The starting design is a nanobody set against a response regulator transcription factor from an unclassified Bradyrhizobium, possibly just one domain of that protein.

Target: MQACDHIIIVDDDPSILKAVARLLRREGYKPVPFSSVTAFKANAELERAACVILDINLQDGSGIELRQYLNASRADVPVIFITGNEEPAVRQAALNAGCVALVSKPFSASELLVPIKKAVGA

Starting nanobody: QVQLQESGGGLVQAGGSLRLSCTYSGQISRIFLMGWFRQAPGKERETVATILSGSGTPQYADAVKGRFTISRDNAKDTVYLEMNSLKPEDTAVYYCASFSGGRRSKTEANWGQGTQVTVSS

Structure prediction before any mutation:
């Protein structure tokens, strides 16, 4: 039986994926990056996910809809949304779908790590 | 780019009902959220209801819960707002909007021209 030891990050910006993965490794986490909704749905090992970080706006879908996709098997998994300058209605839709945090781009390391540590426990 | 056209506004007595329609066209495959918004004279535009394109999950402002219903007909590329038990304070210009994924994580917002709803006492 495997522990929940993955932190999944879904973002279509390769700079964000690289930076977040590097940050997570330095903190002792196991990052699992995906660049699309399709890649996430095809390849994610949800049973190992301790936390899922979702960009709201993806080329082939929405992080908000991915949050709802997770309800089928891992409704319990903590979700952190990352977002650009989003319209208030989009931000509200993200909050209503359920998340531990909504983190605005650009973000510092602590702006992401604080909610991650909260999501996965002390 | 998404083009939006509202219809169905008008004058109605308090307690009455009205159905707004919004047809959408263009680059609609990237739409992830649509909604109805309203702006009364002298007030800021506010969210009335939204609907997710994938799941169809709706959300409502507290002021309209239980009275308004948002729905979508994918065959007609149309989103609806069913408005029941209308009150004078529902008087506003109602706007349809869509929100699409863009390149580089940008959300693209598109707005209709608006349709007037007037509720008389």
């Amino acid at each position: 039986m495997q522990a929940c030891d993955h932190i999944i990050i879904v973002d279509d910006d390769p700079s964000i994926l690289k930076a977040v993965a590097r940050l997570l490794r330095r903190e002792g986490y196991k990052p699992v990056p995906f660049s699309s909704v399709t890649a996430f749905k095809a390849n994610a090992e949800l049973e190992r996910a301790a936390c899922v970080i979702l960009d709201i706006n993806l080329q082939d879908g929405s992080g908000i809809e991915l949050r709802q996709y997770l309800n089928a098997s891992r409704a319990d998994v903590p979700v952190i949304f990352i977002t650009g300058n989003e319209e208030p209605a989009v931000r509200q839709a993200a909050l209503n779908a359920g998340c531990v945090a909504l983190v605005s781009k650009p973000f510092s390391a602590s702006e992401l790590l604080v909610p991650i540590k909260k999501a996965v426990g002390a | 780019q998404v083009q939006l056209q509202e219809s169905g506004g008008g004058l109605v007595q308090a307690g009455g009902s009205l159905r707004l329609s919004c047809t959408y066209s263009g680059q609609i495959s990237r739409i992830f959220l649509m909604g109805w918004f309203r702006q009364a004279p002298g007030k800021e535009r506010e969210t009335v209801a939204t609907i997710l394109s994938g799941s169809g999950t709706p959300q409502y402002a507290d002021a309209v819960k239980g009275r308004f219903t948002i729905s979508r007909d994918n065959a007609k590329d149309t989103v609806y707002l069913e408005m029941n038990s209308l009150k004078p304070e529902d008087t506003a210009v109602y706007y349809c909007a869509s929100f699409s994924g863009g390149r580089r994580s940008k959300t693209e917002a598109n707005w209709g021209q608006g349709t007037q709803v007037t509720v008389s006492s």

Numbering is sequential along each chain, without an antibody scheme. Structures and outcomes alike come from computer predictions judged at the interface, not from experiments.

The binder's F32 and L33 (CDR1), F37 (framework) and F99 (CDR3) gather around a target helix bearing A89, V90 and A93, while binder Q59 hydrogen-bonds to its N96. CDR2 meets another helix: L52 rests on target I64 and Q68, the G54 backbone bonds to target E65, and S55 and T57 bond to target Q68. In CDR3, G102 and S105 make hydrogen bonds to the target's loop residue N57. Each mutant is compared with the reference, the best design so far, which at first is this one.

Problem. What happens when CDR3 receives F99L and G101A together?

Solution. The mutant ranks far worse. In the reference, F99 lies against target E87, A89 and V90, and G101 grazes target N57 and L58. The mutant cannot be placed reliably, so its contacts are unknown. Losing the broad aromatic ring or crowding the glycine's position could each be responsible.

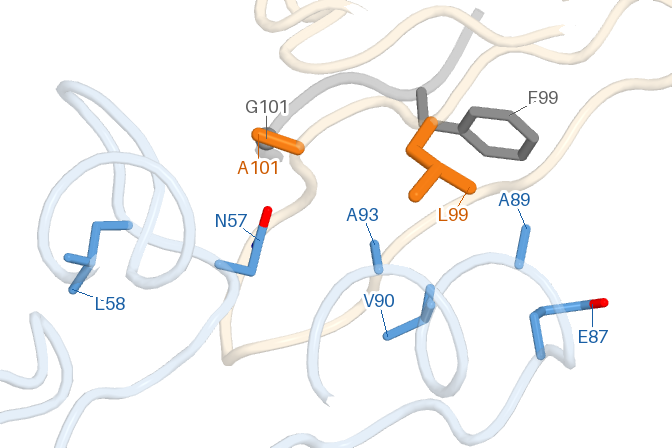
F99L and G101A near target N57, L58, E87, A89 and V90, with old side chains gray, new ones orange and target residues blue. Only one of the repeated predictions is pictured each time, with dashes for its possible hydrogen bonds; the discussion ignores those that don't recur across predictions.

Problem. How does T107I, also in CDR3, fare?

Solution. It is predicted to bind worse. Threonine only brushes target N57 and V90, whereas isoleucine packs against both, reaches target I56 and N85, and makes a backbone hydrogen bond to N85. These contacts do not explain the decline, but they show that touching more of the target need not improve a design.

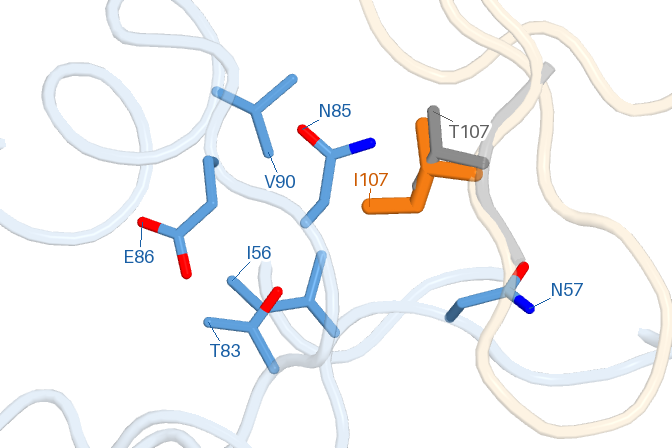
T107I with target I56, N57, N85 and V90.

Problem. What is the effect of L52W in CDR2?

Solution. This substitution ranks far worse. Leucine sits against I64 and Q68 on the target helix, but with tryptophan no dependable binding arrangement emerges. Both side chains are hydrophobic, so the likely difficulty is fitting a large, rigid double ring into the space leucine occupies.

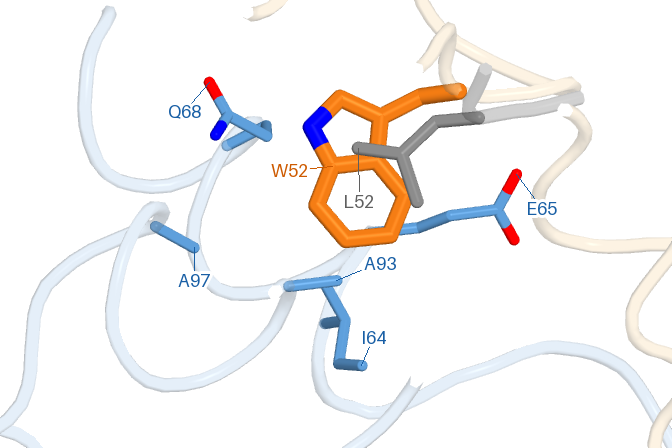
L52W with target I64, E65 and Q68.

Problem. How does the design respond to L33S in CDR1?

Solution. Predicted binding is far worse. L33 covers target V90 and A93, and the serine mutant has no trustworthy placement. A short, polar side chain probably leaves this nonpolar patch poorly covered.

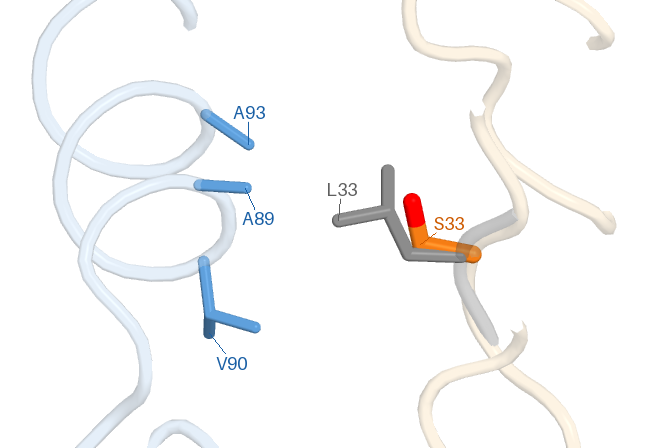
L33S, with the mutant laid onto the earlier design's pose, beside target A89, V90 and A93.

Problem. What does R30G do in CDR1?

Solution. The ranking is about the same, and the reference stays. Arginine makes only glancing contact with target Q59, and glycine has no consistent partner. Removing a long, charged side chain apparently costs little when it is so loosely engaged.

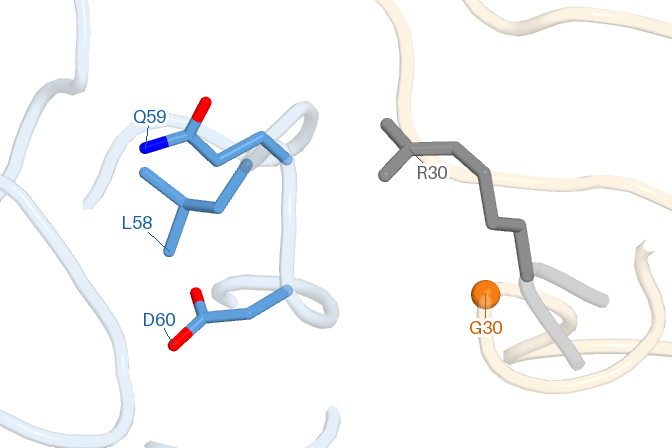
R30G with target L58, Q59 and D60.

Problem. What follows from T57V in CDR2?

Solution. The mutant ranks better and becomes the reference. Valine replaces threonine's hydroxyl with a methyl group, so the hydrogen bond to target Q68 fades to a light touch. Nearby, however, binder L52 now packs against target E65, and binder S55 bonds to that glutamate through both backbone and side chain. Giving up the bond to Q68 may let CDR2 settle more favorably against the helix.

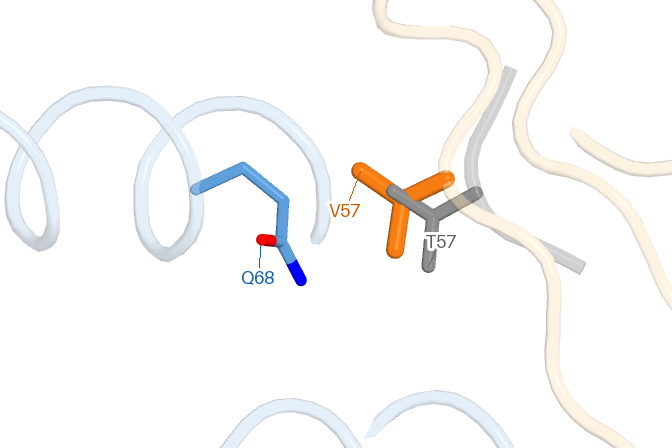
T57V with target Q68.

Problem. With V57 in place, how do F32L in CDR1 and F99L in CDR3 fare together?

Solution. The pair is predicted to bind worse. Both positions still reach target V90, but position 32 loses target S62 and position 99 loses target A89. Binder L33 also loses its packing on target A93. Leucines seem to cover this surface less fully than aromatic rings, although the cost cannot be assigned to either substitution alone.

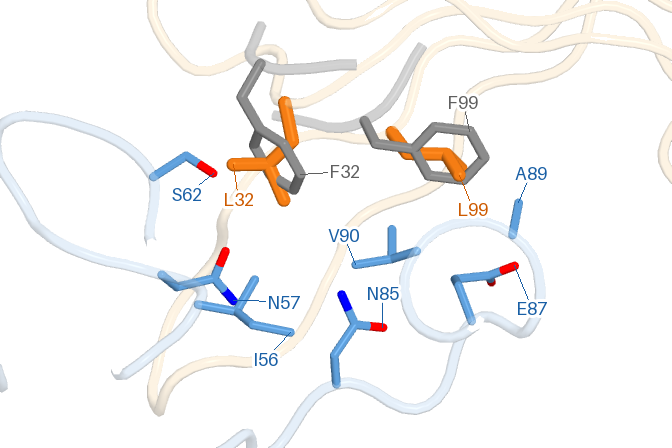
F32L and F99L with target S62, E87, A89 and V90.

Problem. What comes of G102I in CDR3?

Solution. The ranking hardly moves, so the substitution is not kept. In the current reference, G102 just skims target N57, and isoleucine finds no lasting contact. Elsewhere, binder R30 gains a hydrogen bond to the backbone of target Q59. The added hydrophobic bulk seems to have nothing to rest against.

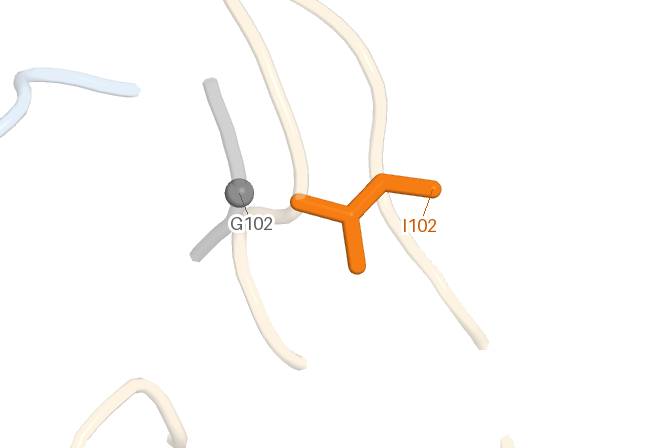
G102I, with no target residue close enough to be drawn.

Problem. What happens when CDR2 takes both L52K and V57T?

Solution. This mutant ranks far worse. The reference has L52 against target I64, E65 and Q68, with V57 lightly touching Q68, while the mutant's position on the target is uncertain. Restoring threonine undoes an earlier gain, but the starting design tolerated it. That casts suspicion on lysine, whose charge may suit the nonpolar I64 poorly despite the nearby glutamate, though it is not tested alone.

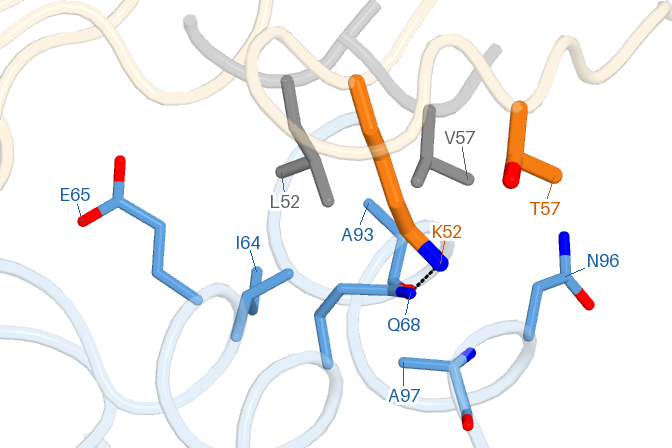
L52K and V57T with target I64, E65 and Q68.

Problem. How does S55Q in CDR2 compare with the reference?

Solution. It ranks worse. Serine's backbone and side-chain hydrogen bonds to target E65 disappear, and glutamine merely brushes target Q68. Binder L52 loses its packing on E65, and binder S105 its bond to target K105, although binder R30 gains a bond to the target's Q59 backbone. Glutamine can donate hydrogen bonds but is probably too long to reproduce serine's geometry.

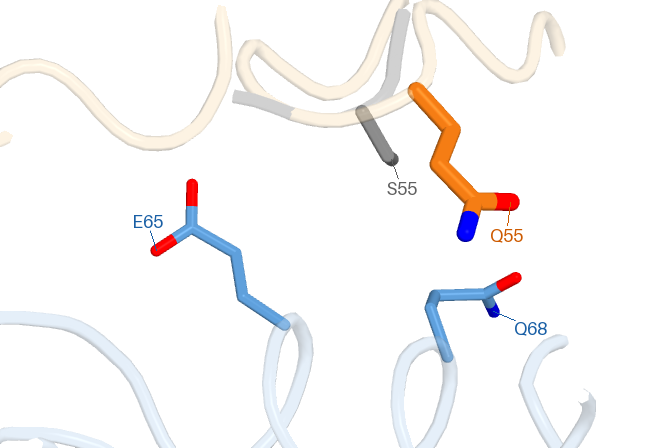
S55Q with target E65 and Q68.

Problem. What about S55K at the same position?

Solution. Lysine is also predicted to bind worse. It might be expected to pair with the negatively charged target E65, yet it holds no stable contact with the target. Serine's bonds are gone, and binder L52 again loses E65. An opposite charge seems of little use unless it is positioned to meet its partner.

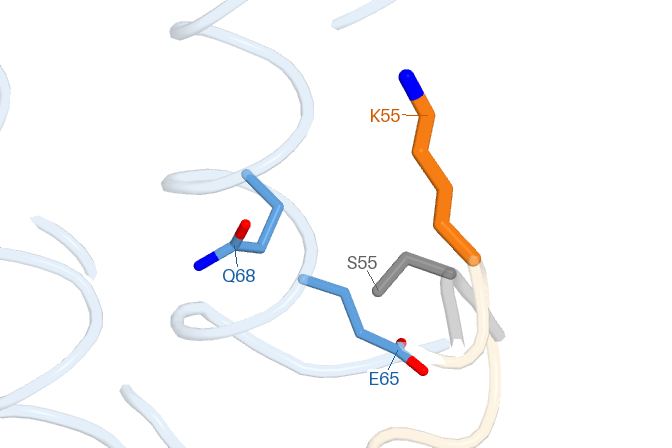
S55K with target E65 and Q68.

Problem. And how does S55R fare?

Solution. The result is a worse ranking. Arginine trades serine's bonds to target E65 for a faint contact with target Q68, and binder L52 again stops packing on E65. The pattern shared with glutamine and lysine suggests that a short hydrogen-bond donor lets this loop sit close to the helix.

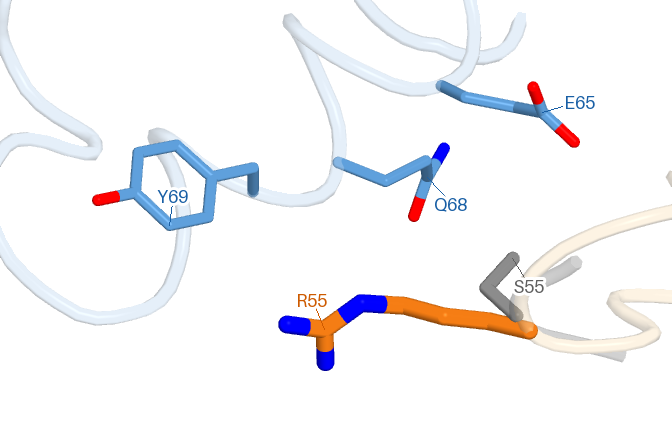
S55R with target E65, Q68 and Y69.

Problem. What does L52F do in CDR2?

Solution. It is predicted to bind far worse. Phenylalanine retains target I64 and Q68 and reaches target A93, but it loses target E65, and binder S55 loses its side-chain bond to that residue. The ring plausibly nudges CDR2 out of place. Taken with the tryptophan and lysine mutants, this points to a need for leucine's size and shape as well as its nonpolar character.

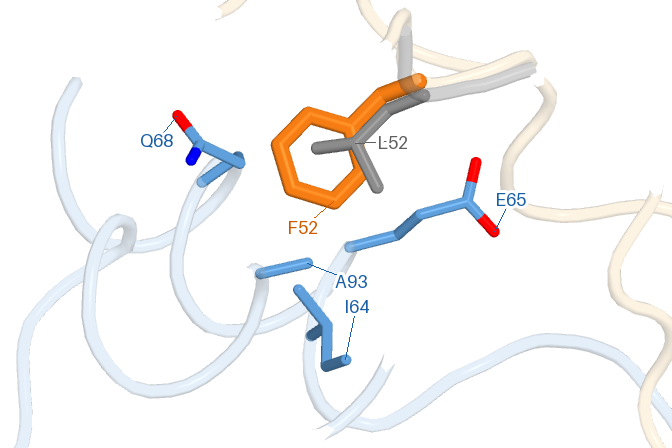
L52F with target I64, E65, Q68 and A93.

Problem. What is the effect of G101T in CDR3?

Solution. The mutant ranks better and is the new reference. Where glycine only grazes target N57, threonine packs against it. A compact, branched side chain probably fills spare room beside this target loop and may also stiffen CDR3. Since there is room for threonine, crowding by alanine now looks a less likely reason for the earlier F99L and G101A result.

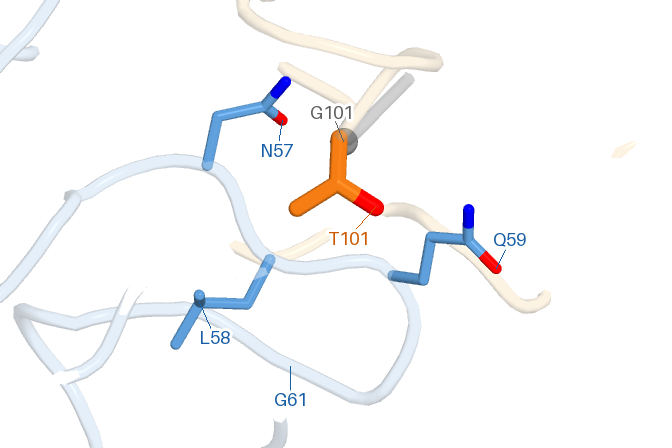
G101T with target N57, L58, Q59 and G61.

Problem. How do S53I in CDR2 and R104G in CDR3 fare together?

Solution. The pair is predicted to bind better, and both are carried forward. Position 53 goes from a backbone hydrogen bond with target E65 to a slight touch. Position 104 gives up a salt bridge with target D13 and instead bonds to target N57 through its backbone. Binder Q59 also loses its hydrogen bond to target N96. Glycine's flexibility may help CDR3 fit the target loop, but the lost bonds leave the gain only partly explained, and neither substitution can be credited alone.

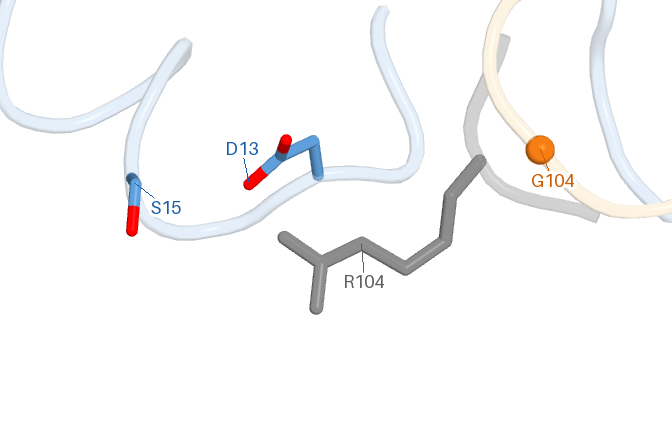
R104G with target D13 and S15.

The best design overall carries S53I, T57V, G101T and R104G. It ranks far better than the start, and its interface is predicted with confidence.

Final nanobody: QVQLQESGGGLVQAGGSLRLSCTYSGQISRIFLMGWFRQAPGKERETVATILIGSGVPQYADAVKGRFTISRDNAKDTVYLEMNSLKPEDTAVYYCASFSTGRGSKTEANWGQGTQVTVSS

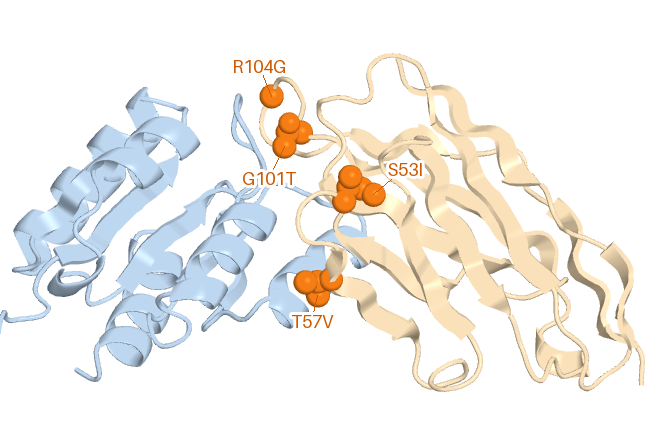
The whole final complex, with the target pale blue, the binder pale orange and side chains that differ from the start as orange spheres.

For this target, the predictions favor hydrophobic cover over A89, V90 and A93, supplied by the binder's F32, L33, F37 and F99. At the helix bearing target I64, E65 and Q68, they favor leucine at binder position 52, a short serine at 55 that bonds to E65 alongside the G54 backbone, and valine over threonine at 57.

Along the target's loops, they favor a close-fitting CDR3. In the final design, binder T101 packs against target G61 and S62, the backbones of binder G102, G104 and K106 bond to target N57, and binder S105 and T107 bond to target G84 and E86, respectively. I53 and G104 are supported only as a pair, while the substitutions tried at binder positions 30 and 102 make little difference.

The predictions weigh against aromatic rings, and probably charge, at binder position 52, long side chains at 55, serine at 33, isoleucine at 107, and replacing both F32 and F99 with leucine. They favor side chains that fit while preserving their neighbors' contacts, even at the price of an individual hydrogen bond.